The target is the cyanophage baseplate Pam3 plug gp18 domain-containing protein from Bacillota.

Target sequence: MKNEYIPIDKELCPYEFSIQIGVELFRIEVLYNDVGDFFSVSLYREEEALVLGEKLVYGVPLFADMYTQAFPAPTIVPLDESGEENTVTYDNLGDSVFLVVDNQ

Starting nanobody binder, numbered sequentially along its chain: QVQLVETGGGLVQAGGSLRLSCAASGNISSIKIMGWFRQAPGKQRELVAAILNSGIRIYADSVKGRFTISRDNTKGSVYLQMNSLKPEDTAVYYCAALSERSTSRGWDYWGRGTQVTVSS

Predicted complex (target, then binder):
Amino acid sequence: MKNEYIPIDKELCPYEFSIQIGVELFRIEVLYNDVGDFFSVSLYREEEALVLGEKLVYGVPLFADMYTQAFPAPTIVPLDESGEENTVTYDNLGDSVFLVVDNQ
Amino acid sequence: QVQLVETGGGLVQAGGSLRLSCAASGNISSIKIMGWFRQAPGKQRELVAAILNSGIRIYADSVKGRFTISRDNTKGSVYLQMNSLKPEDTAVYYCAALSERSTSRGWDYWGRGTQVTVSS
């Protein structure tokens, strides 16, 4: 079972962290919208915005346009591996729903 | 079942460097993620850096460009190279690991910690 995931600290939102994939270094900004109860992420390389404000949607791969334009990268998907959740909310992110990395 | 032991902490002047090492023993083949957390007095423990089995590396914004995490794939050892150290980096640094068989959503294994003190 290949259950790697990107660690997210929802209590820090809004915040950012760096992610290195191969030789490429990216910056991810994580925002939480408390009116709609959803998270969004932005992806940067150096100072260039590659993806702005992409909503975390259960079961939907992040940064899909980045993968199709750039070199292959692992798929990152908000998922609950137990199958009990079907949405991404403040209450479940980092508890039952995680940004799962598929390295297959 | 996994034991983690940190080494390499100490006292260093601002602008200096330290290299932390984390030796893992036991059932290390089950480990999916290893990383470094730190905790300063009166503050919450925070993730500093993590490395996934895939080689993806995560860094807190406060340490990007200054710290580098690496792993010896054959031994399961993890290292944190800390450059350009600042007084605000002073903390107890903990090695931590997450295994594929964890029943919790948190990290499963923790070292005892190593003190890093950065003086002006």

All structures and binding outcomes here are computed predictions, not experimental measurements.

In round 1, L52I/L98F is expected to decrease binding sharply relative to the starting design, which serves as the reference until a variant improves on it. Binder L52 in CDR2 originally rests against target E4, and L98 in CDR3 against target Y5. The variant cannot be placed reliably on the target, so neither change can be singled out.

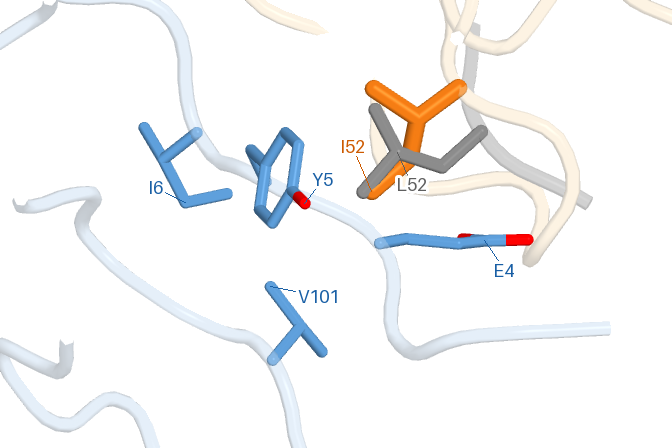
L52I near target E4, Y5 and I6, with the old side chain gray, the new one orange and target residues blue. Throughout, dashed lines are the polar contacts of just the one model drawn; only those that persist from model to model count as bonds in the text.

In round 2, the binder with L52S/N53P should bind far less avidly than the reference. Its bound position is uncertain. Serine offers less surface than leucine to target E4, and proline may disturb the backbone hydrogen bond from binder N53 to that same residue.

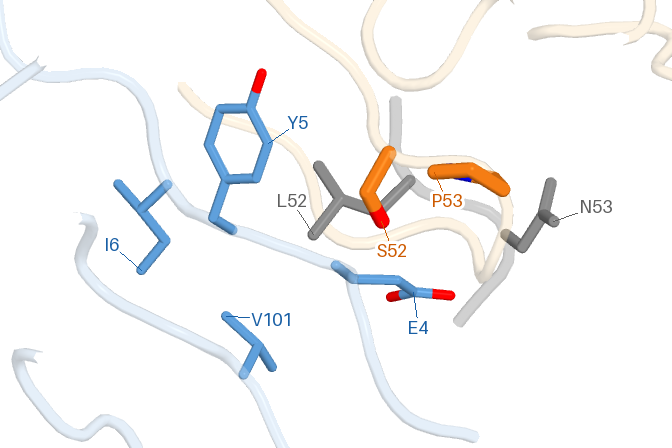
L52S/N53P beside target E4, Y5, I6 and V101.

Introducing R101D/R105G into CDR3 in round 3 raises predicted affinity, and this variant becomes the reference. Binder R105 only grazes target G94 and D95, whereas G105 forms a backbone hydrogen bond to target Y5, perhaps helped by glycine's flexibility. Position 101 has no stable contact before or after, although its charge reversal may also contribute.

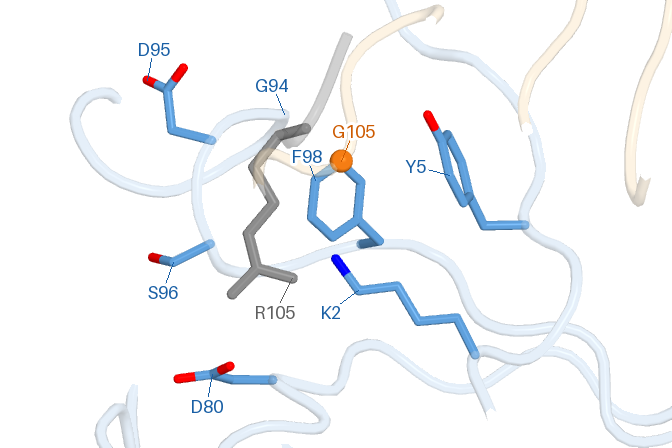
R105G with target Y5, G94 and D95.

The L52Y/S104K pair in round 4 greatly reduces predicted affinity. No dependable complex emerges. Binder S104 in CDR3 lies only loosely against target D95 and F98, so the likelier cause is the bulky tyrosine replacing L52 beside target E4.

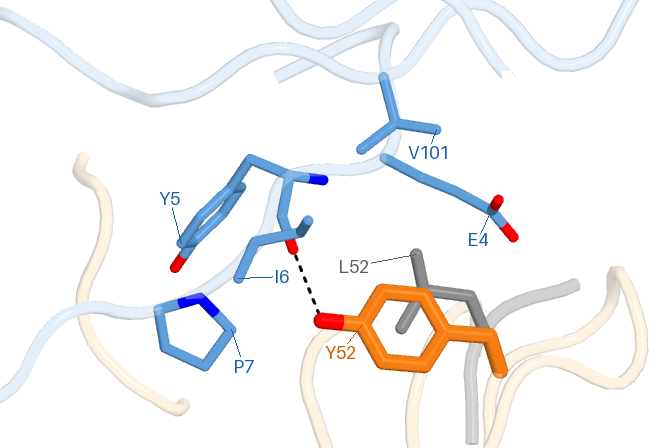
L52Y near target E4, Y5, I6 and P7.

With L52K/Y59I in round 5, binding is expected to fall far below that of the reference. Lysine puts a charge where binder L52 meets target E4, and isoleucine alters the CDR2 residue whose backbone pairs with target S18. The variant has no reliable placement, and thus no sign of a useful attraction between the lysine and E4.

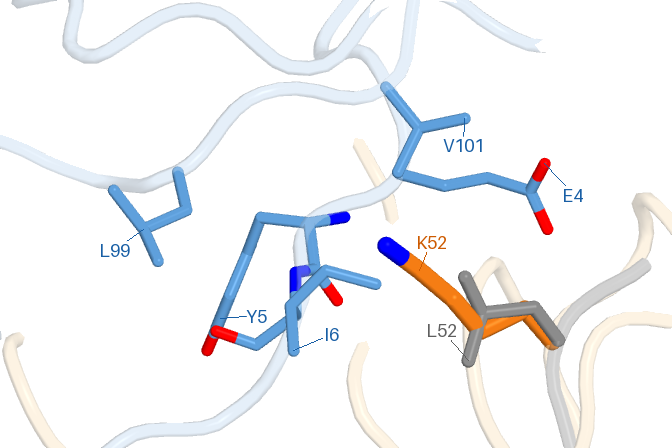
L52K laid onto the earlier design's pose, near target E4, I6 and V101.

In round 6, the binder with R57K/G105R should bind about as avidly as the reference, which is retained. Lysine at CDR2 position 57 keeps both the backbone pairing and the packing with target Q20. The restored R105 trades the hydrogen bond to target Y5 for a salt bridge with target D95, suggesting that glycine alone may not explain the gain in round 3.

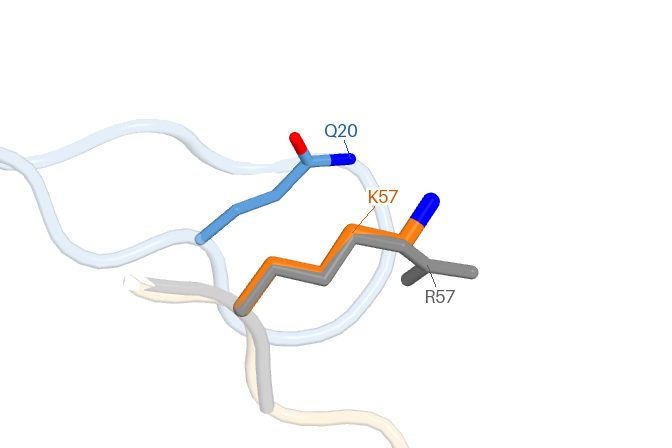
R57K beside target Q20.

Introducing K32A/G106R in round 7 lowers predicted affinity substantially. Binder K32 in CDR1 lightly touches target M1, K2 and E4, and alanine makes similarly faint contact with target N3 and E4. Position 106 in CDR3 has no persistent partner either way, so the contacts do not explain the loss.

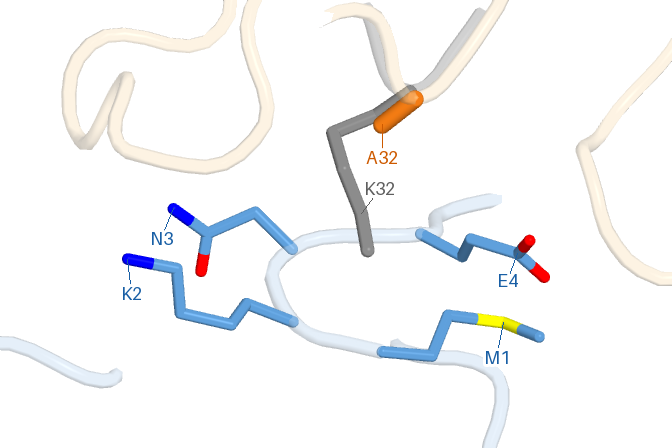
K32A with target M1, K2, N3 and E4.

The R57L/T103P pair in round 8 is roughly neutral for predicted affinity and is not kept. Binder L57 lies against target Q20 and preserves the hydrogen bond between their backbones, which needs no positive side chain. Position 103 in CDR3 remains without a steady contact.

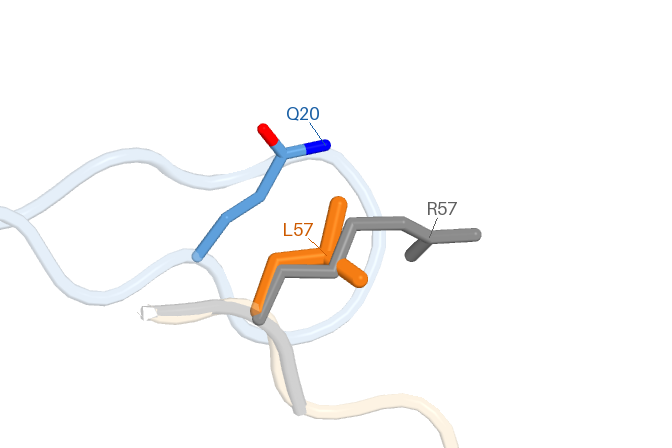
R57L beside target Q20.

With L52F/L98F in round 9, binding is expected to decrease steeply. Aromatic rings replace the binder leucines that meet target E4 and Y5, and the binding mode becomes uncertain. As in round 1, the two effects cannot be separated.

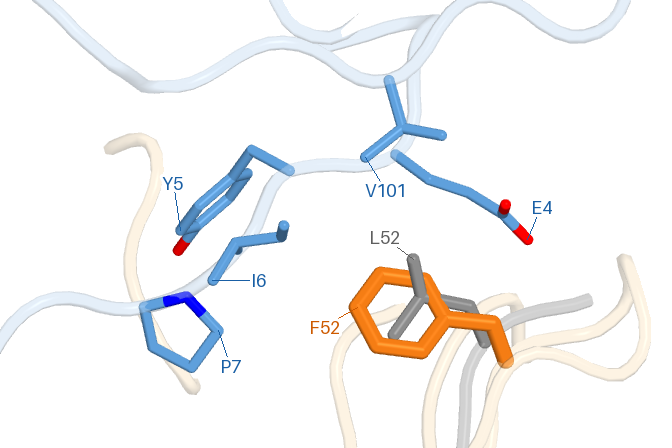
L52F near target E4, Y5, I6 and P7.

In round 10, the binder with L98Y/S102M should bind about as well as the reference, which stands. Binder Y98 takes over the packing against target Y5, while position 102 in CDR3 still lacks a stable partner. Tolerance of a ring at 98 points to position 52 as the likelier problem in rounds 1 and 9.

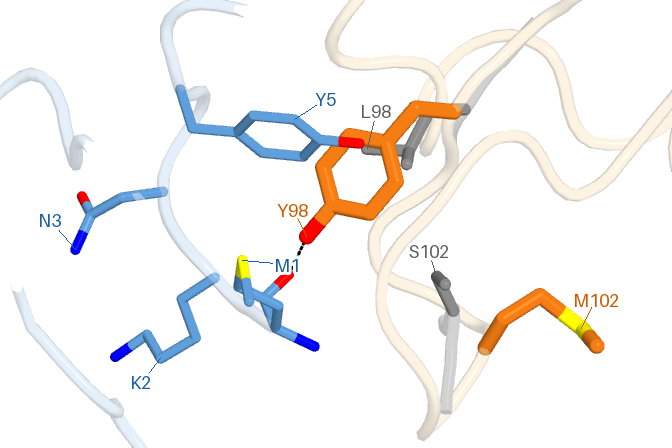
L98Y/S102M with target M1, K2, N3 and Y5.

Introducing S102Y/G105F in round 11 lowers modelled affinity. Binder Y102 gains packing against target Y5, but F105 only brushes that residue and loses the backbone hydrogen bond made by glycine. The two large rings may shift CDR3 into a less favorable shape.

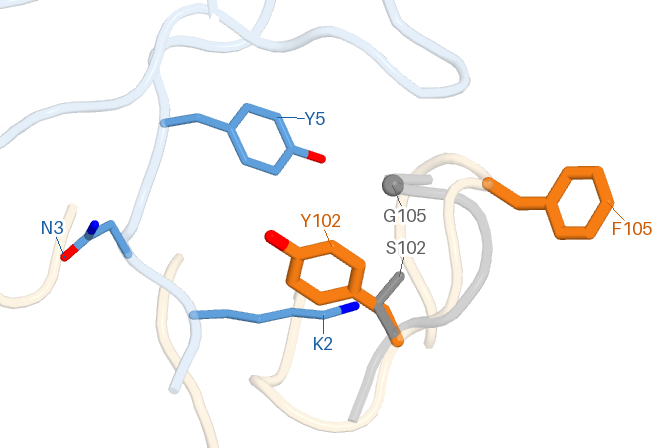
S102Y/G105F near target K2, N3 and Y5, with the old binder laid onto the new pose.

The L52A/I56M pair in round 12 strongly reduces predicted affinity. The variant finds no trustworthy position on the target. Alanine removes most of the side chain facing target E4, and flexible methionine may fit target I19 and P74 less well than the branched I56 of CDR2.

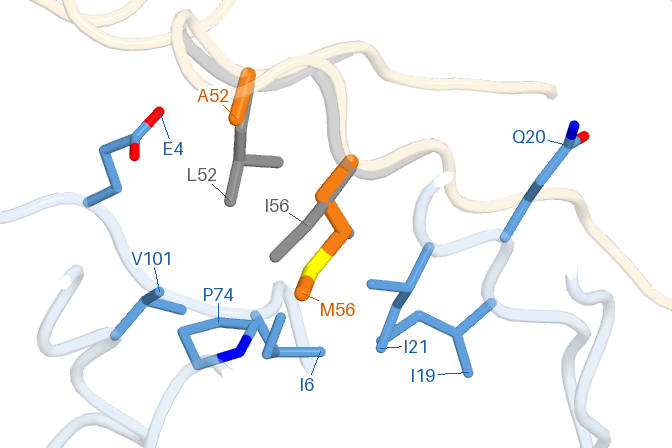
L52A/I56M laid onto the earlier design's pose, near target E4, I19 and P74.

With I58G/S102K in round 13, binding is expected to drop far below the reference. Binder I58 in CDR2 sits against the hydrophobic target residues I6, F17 and I19, which glycine has no side chain to cover. The new complex is uncertain, but since binder S102 has no steady contact, losing I58 is the more plausible cause.

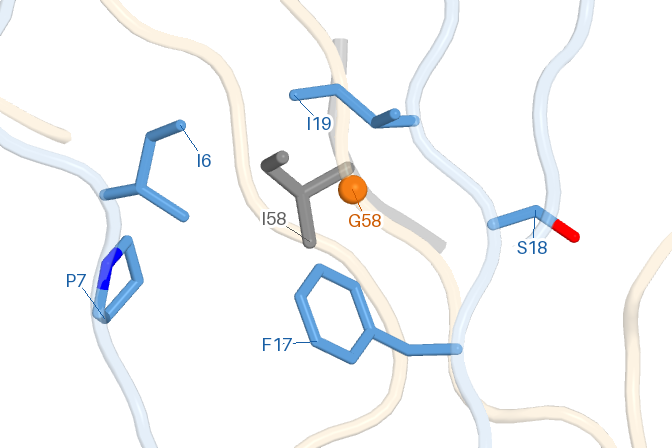
I58G facing target I6, F17 and I19.

In round 14, the binder with S54A/L98A should bind about as avidly as the reference and is not adopted. Binder A54 in CDR2 loses the side-chain hydrogen bond to target E4 but keeps the backbone one. Binder A98 scarcely reaches target Y5, while W107 gains packing against target P7, possibly offsetting these losses.

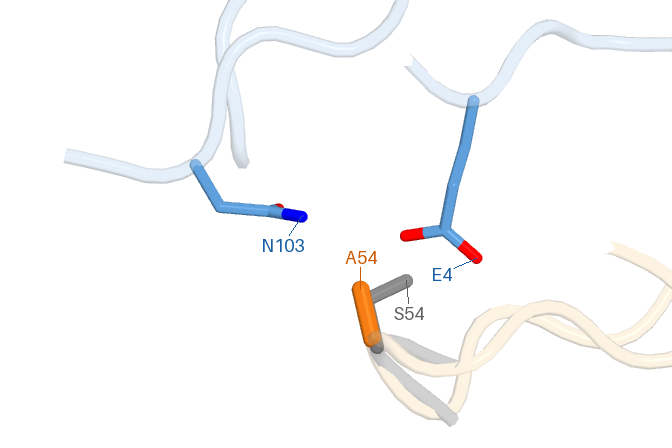
S54A near target E4 and N103.

Introducing K32L/L98E in round 15 raises predicted affinity, and both changes enter the reference. Binder L32 settles against target M1, where lysine made only glancing contact, and a nonpolar side chain may suit the neighborhood of target M1 and K2 better than a positive one. Binder E98 keeps the packing with target Y5 and adds a hydrogen bond to it. Elsewhere, binder W107 gains contact with target P7 and binder G105 loses its bond to Y5. Neither change can be credited alone.

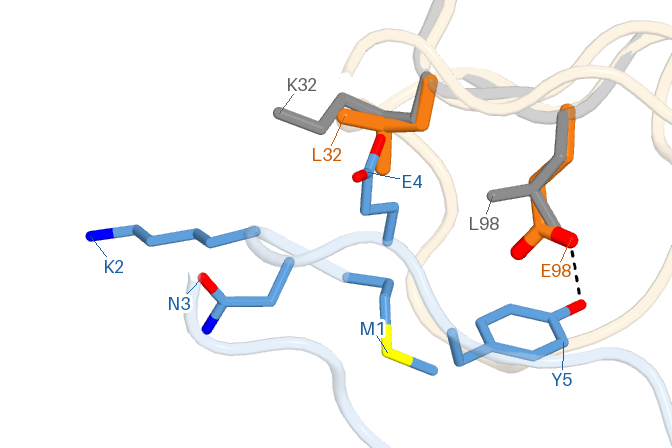
K32L/L98E with target M1, K2, N3, E4 and Y5.

The N53R/R57L pair in round 16 enhances predicted affinity and is carried forward. Binder R53 keeps the backbone hydrogen bond to target E4, L57 keeps both interactions with target Q20, and L32 gains packing against target N3. Arginine may suit the nearby acidic E4, although no salt bridge appears. The level result with R57L in round 8 hints at a role for N53R, but the backgrounds differ.

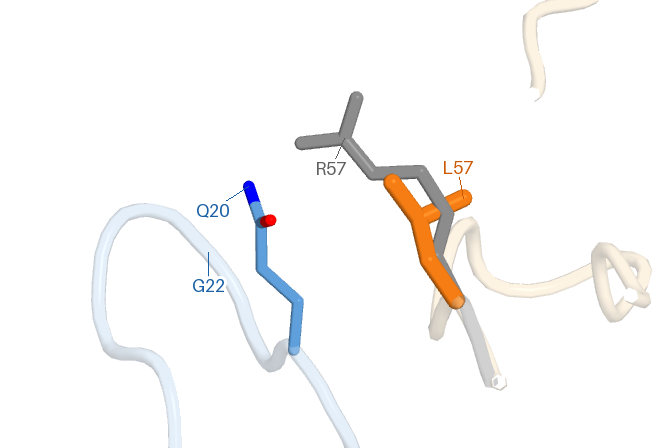
R57L near target Q20 and G22.

With I56G/E100I in round 17, binding is expected to decrease greatly. Binder I56 covers target I19 and I21, whereas glycine only skims target Q20. Position 100 in CDR3 stays in faint contact with target M1 and K2, so the lost hydrophobic packing is the likelier cause. A new hydrogen bond from binder framework Q44 to target E11 does not compensate.

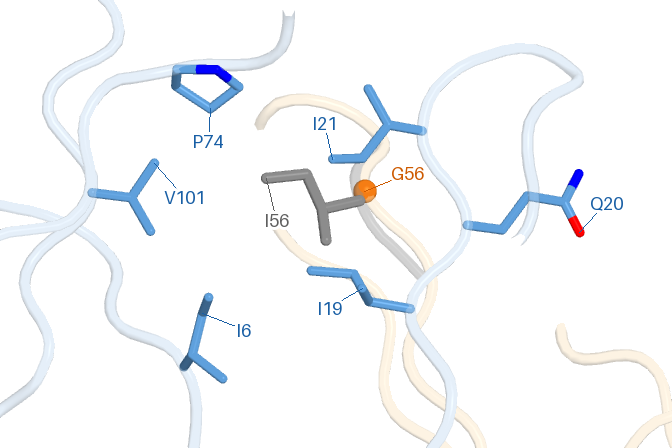
I56G facing target I19, Q20 and I21.

In round 18, the binder with S99T/S104D should bind about as tightly as the reference, which remains in place. Both CDR3 positions go from no stable contact to marginal ones, T99 with target M1 and D104 with target D95 and F98, consistent with a peripheral role.

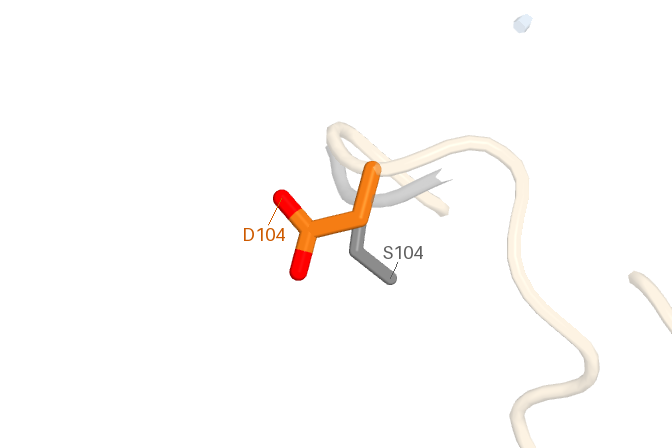
S104D, with no target residue close enough to be drawn.

Introducing I58M/Y59L in round 19 lowers predicted affinity severely. Binder M58 still meets target I6, F17 and I19 and also reaches P7, while binder L59 keeps the backbone pairing with target S18. These contacts do not account for the loss, though the shape of isoleucine or the tyrosine ring may matter.

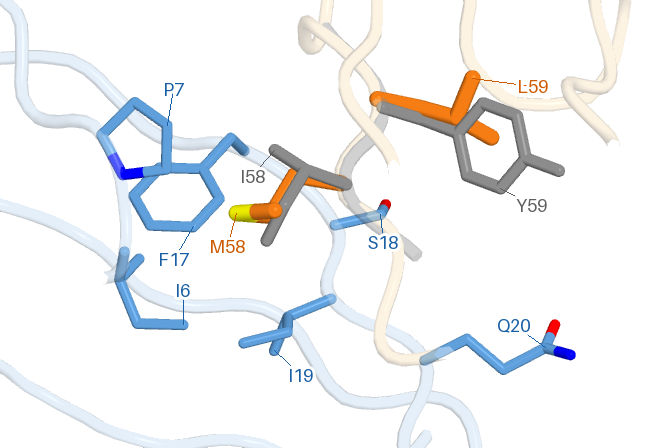
I58M/Y59L with target I6, P7, F17, S18 and I19.

The best design is the reference from round 16, which carries K32L/N53R/R57L/L98E/R101D/R105G and is predicted to bind far better than the start, with a confidently modelled interface.

Final sequence: QVQLVETGGGLVQAGGSLRLSCAASGNISSILIMGWFRQAPGKQRELVAAILRSGILIYADSVKGRFTISRDNTKGSVYLQMNSLKPEDTAVYYCAAESEDSTSGGWDYWGRGTQVTVSS

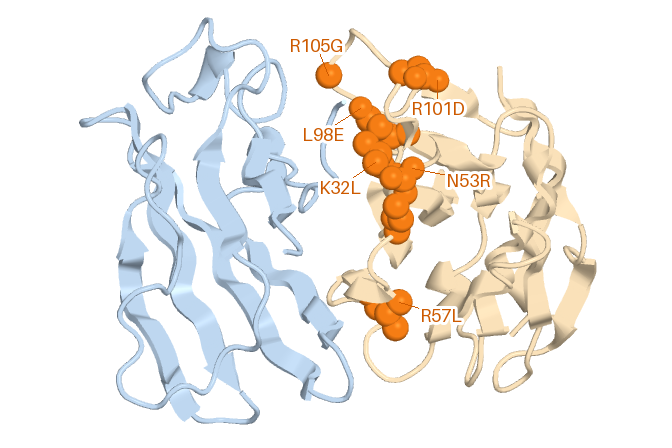
The whole final complex, with the target pale blue, the binder pale orange and side chains that differ from the start as orange spheres.

The predictions favor a binder anchored through CDR2. Its backbone at 57 and 59 pairs with target Q20 and S18, while the branched hydrophobic I56 and I58 cover target I6, F17, I19 and I21. Binder L52 rests against target E4, supported by backbone hydrogen bonds from 53 and 54. Position 57 accepts arginine, lysine or leucine, and 54 accepts serine or alanine.

Around this core, the favored design has nonpolar L32 against the target's N-terminal residues, I33 and E98 against target Y5, and L47 and W107 against target P7. Binder L32 with E98, R53 with L57, and D101 with G105 are supported only as pairs, and position 98 also tolerates leucine, tyrosine or alanine.

The predictions argue against replacing binder L52, I56, I58 or Y59, since every variant that does so fares far worse, although each carries two changes. K32A/G106R and, less severely, S102Y/G105F are also disfavored.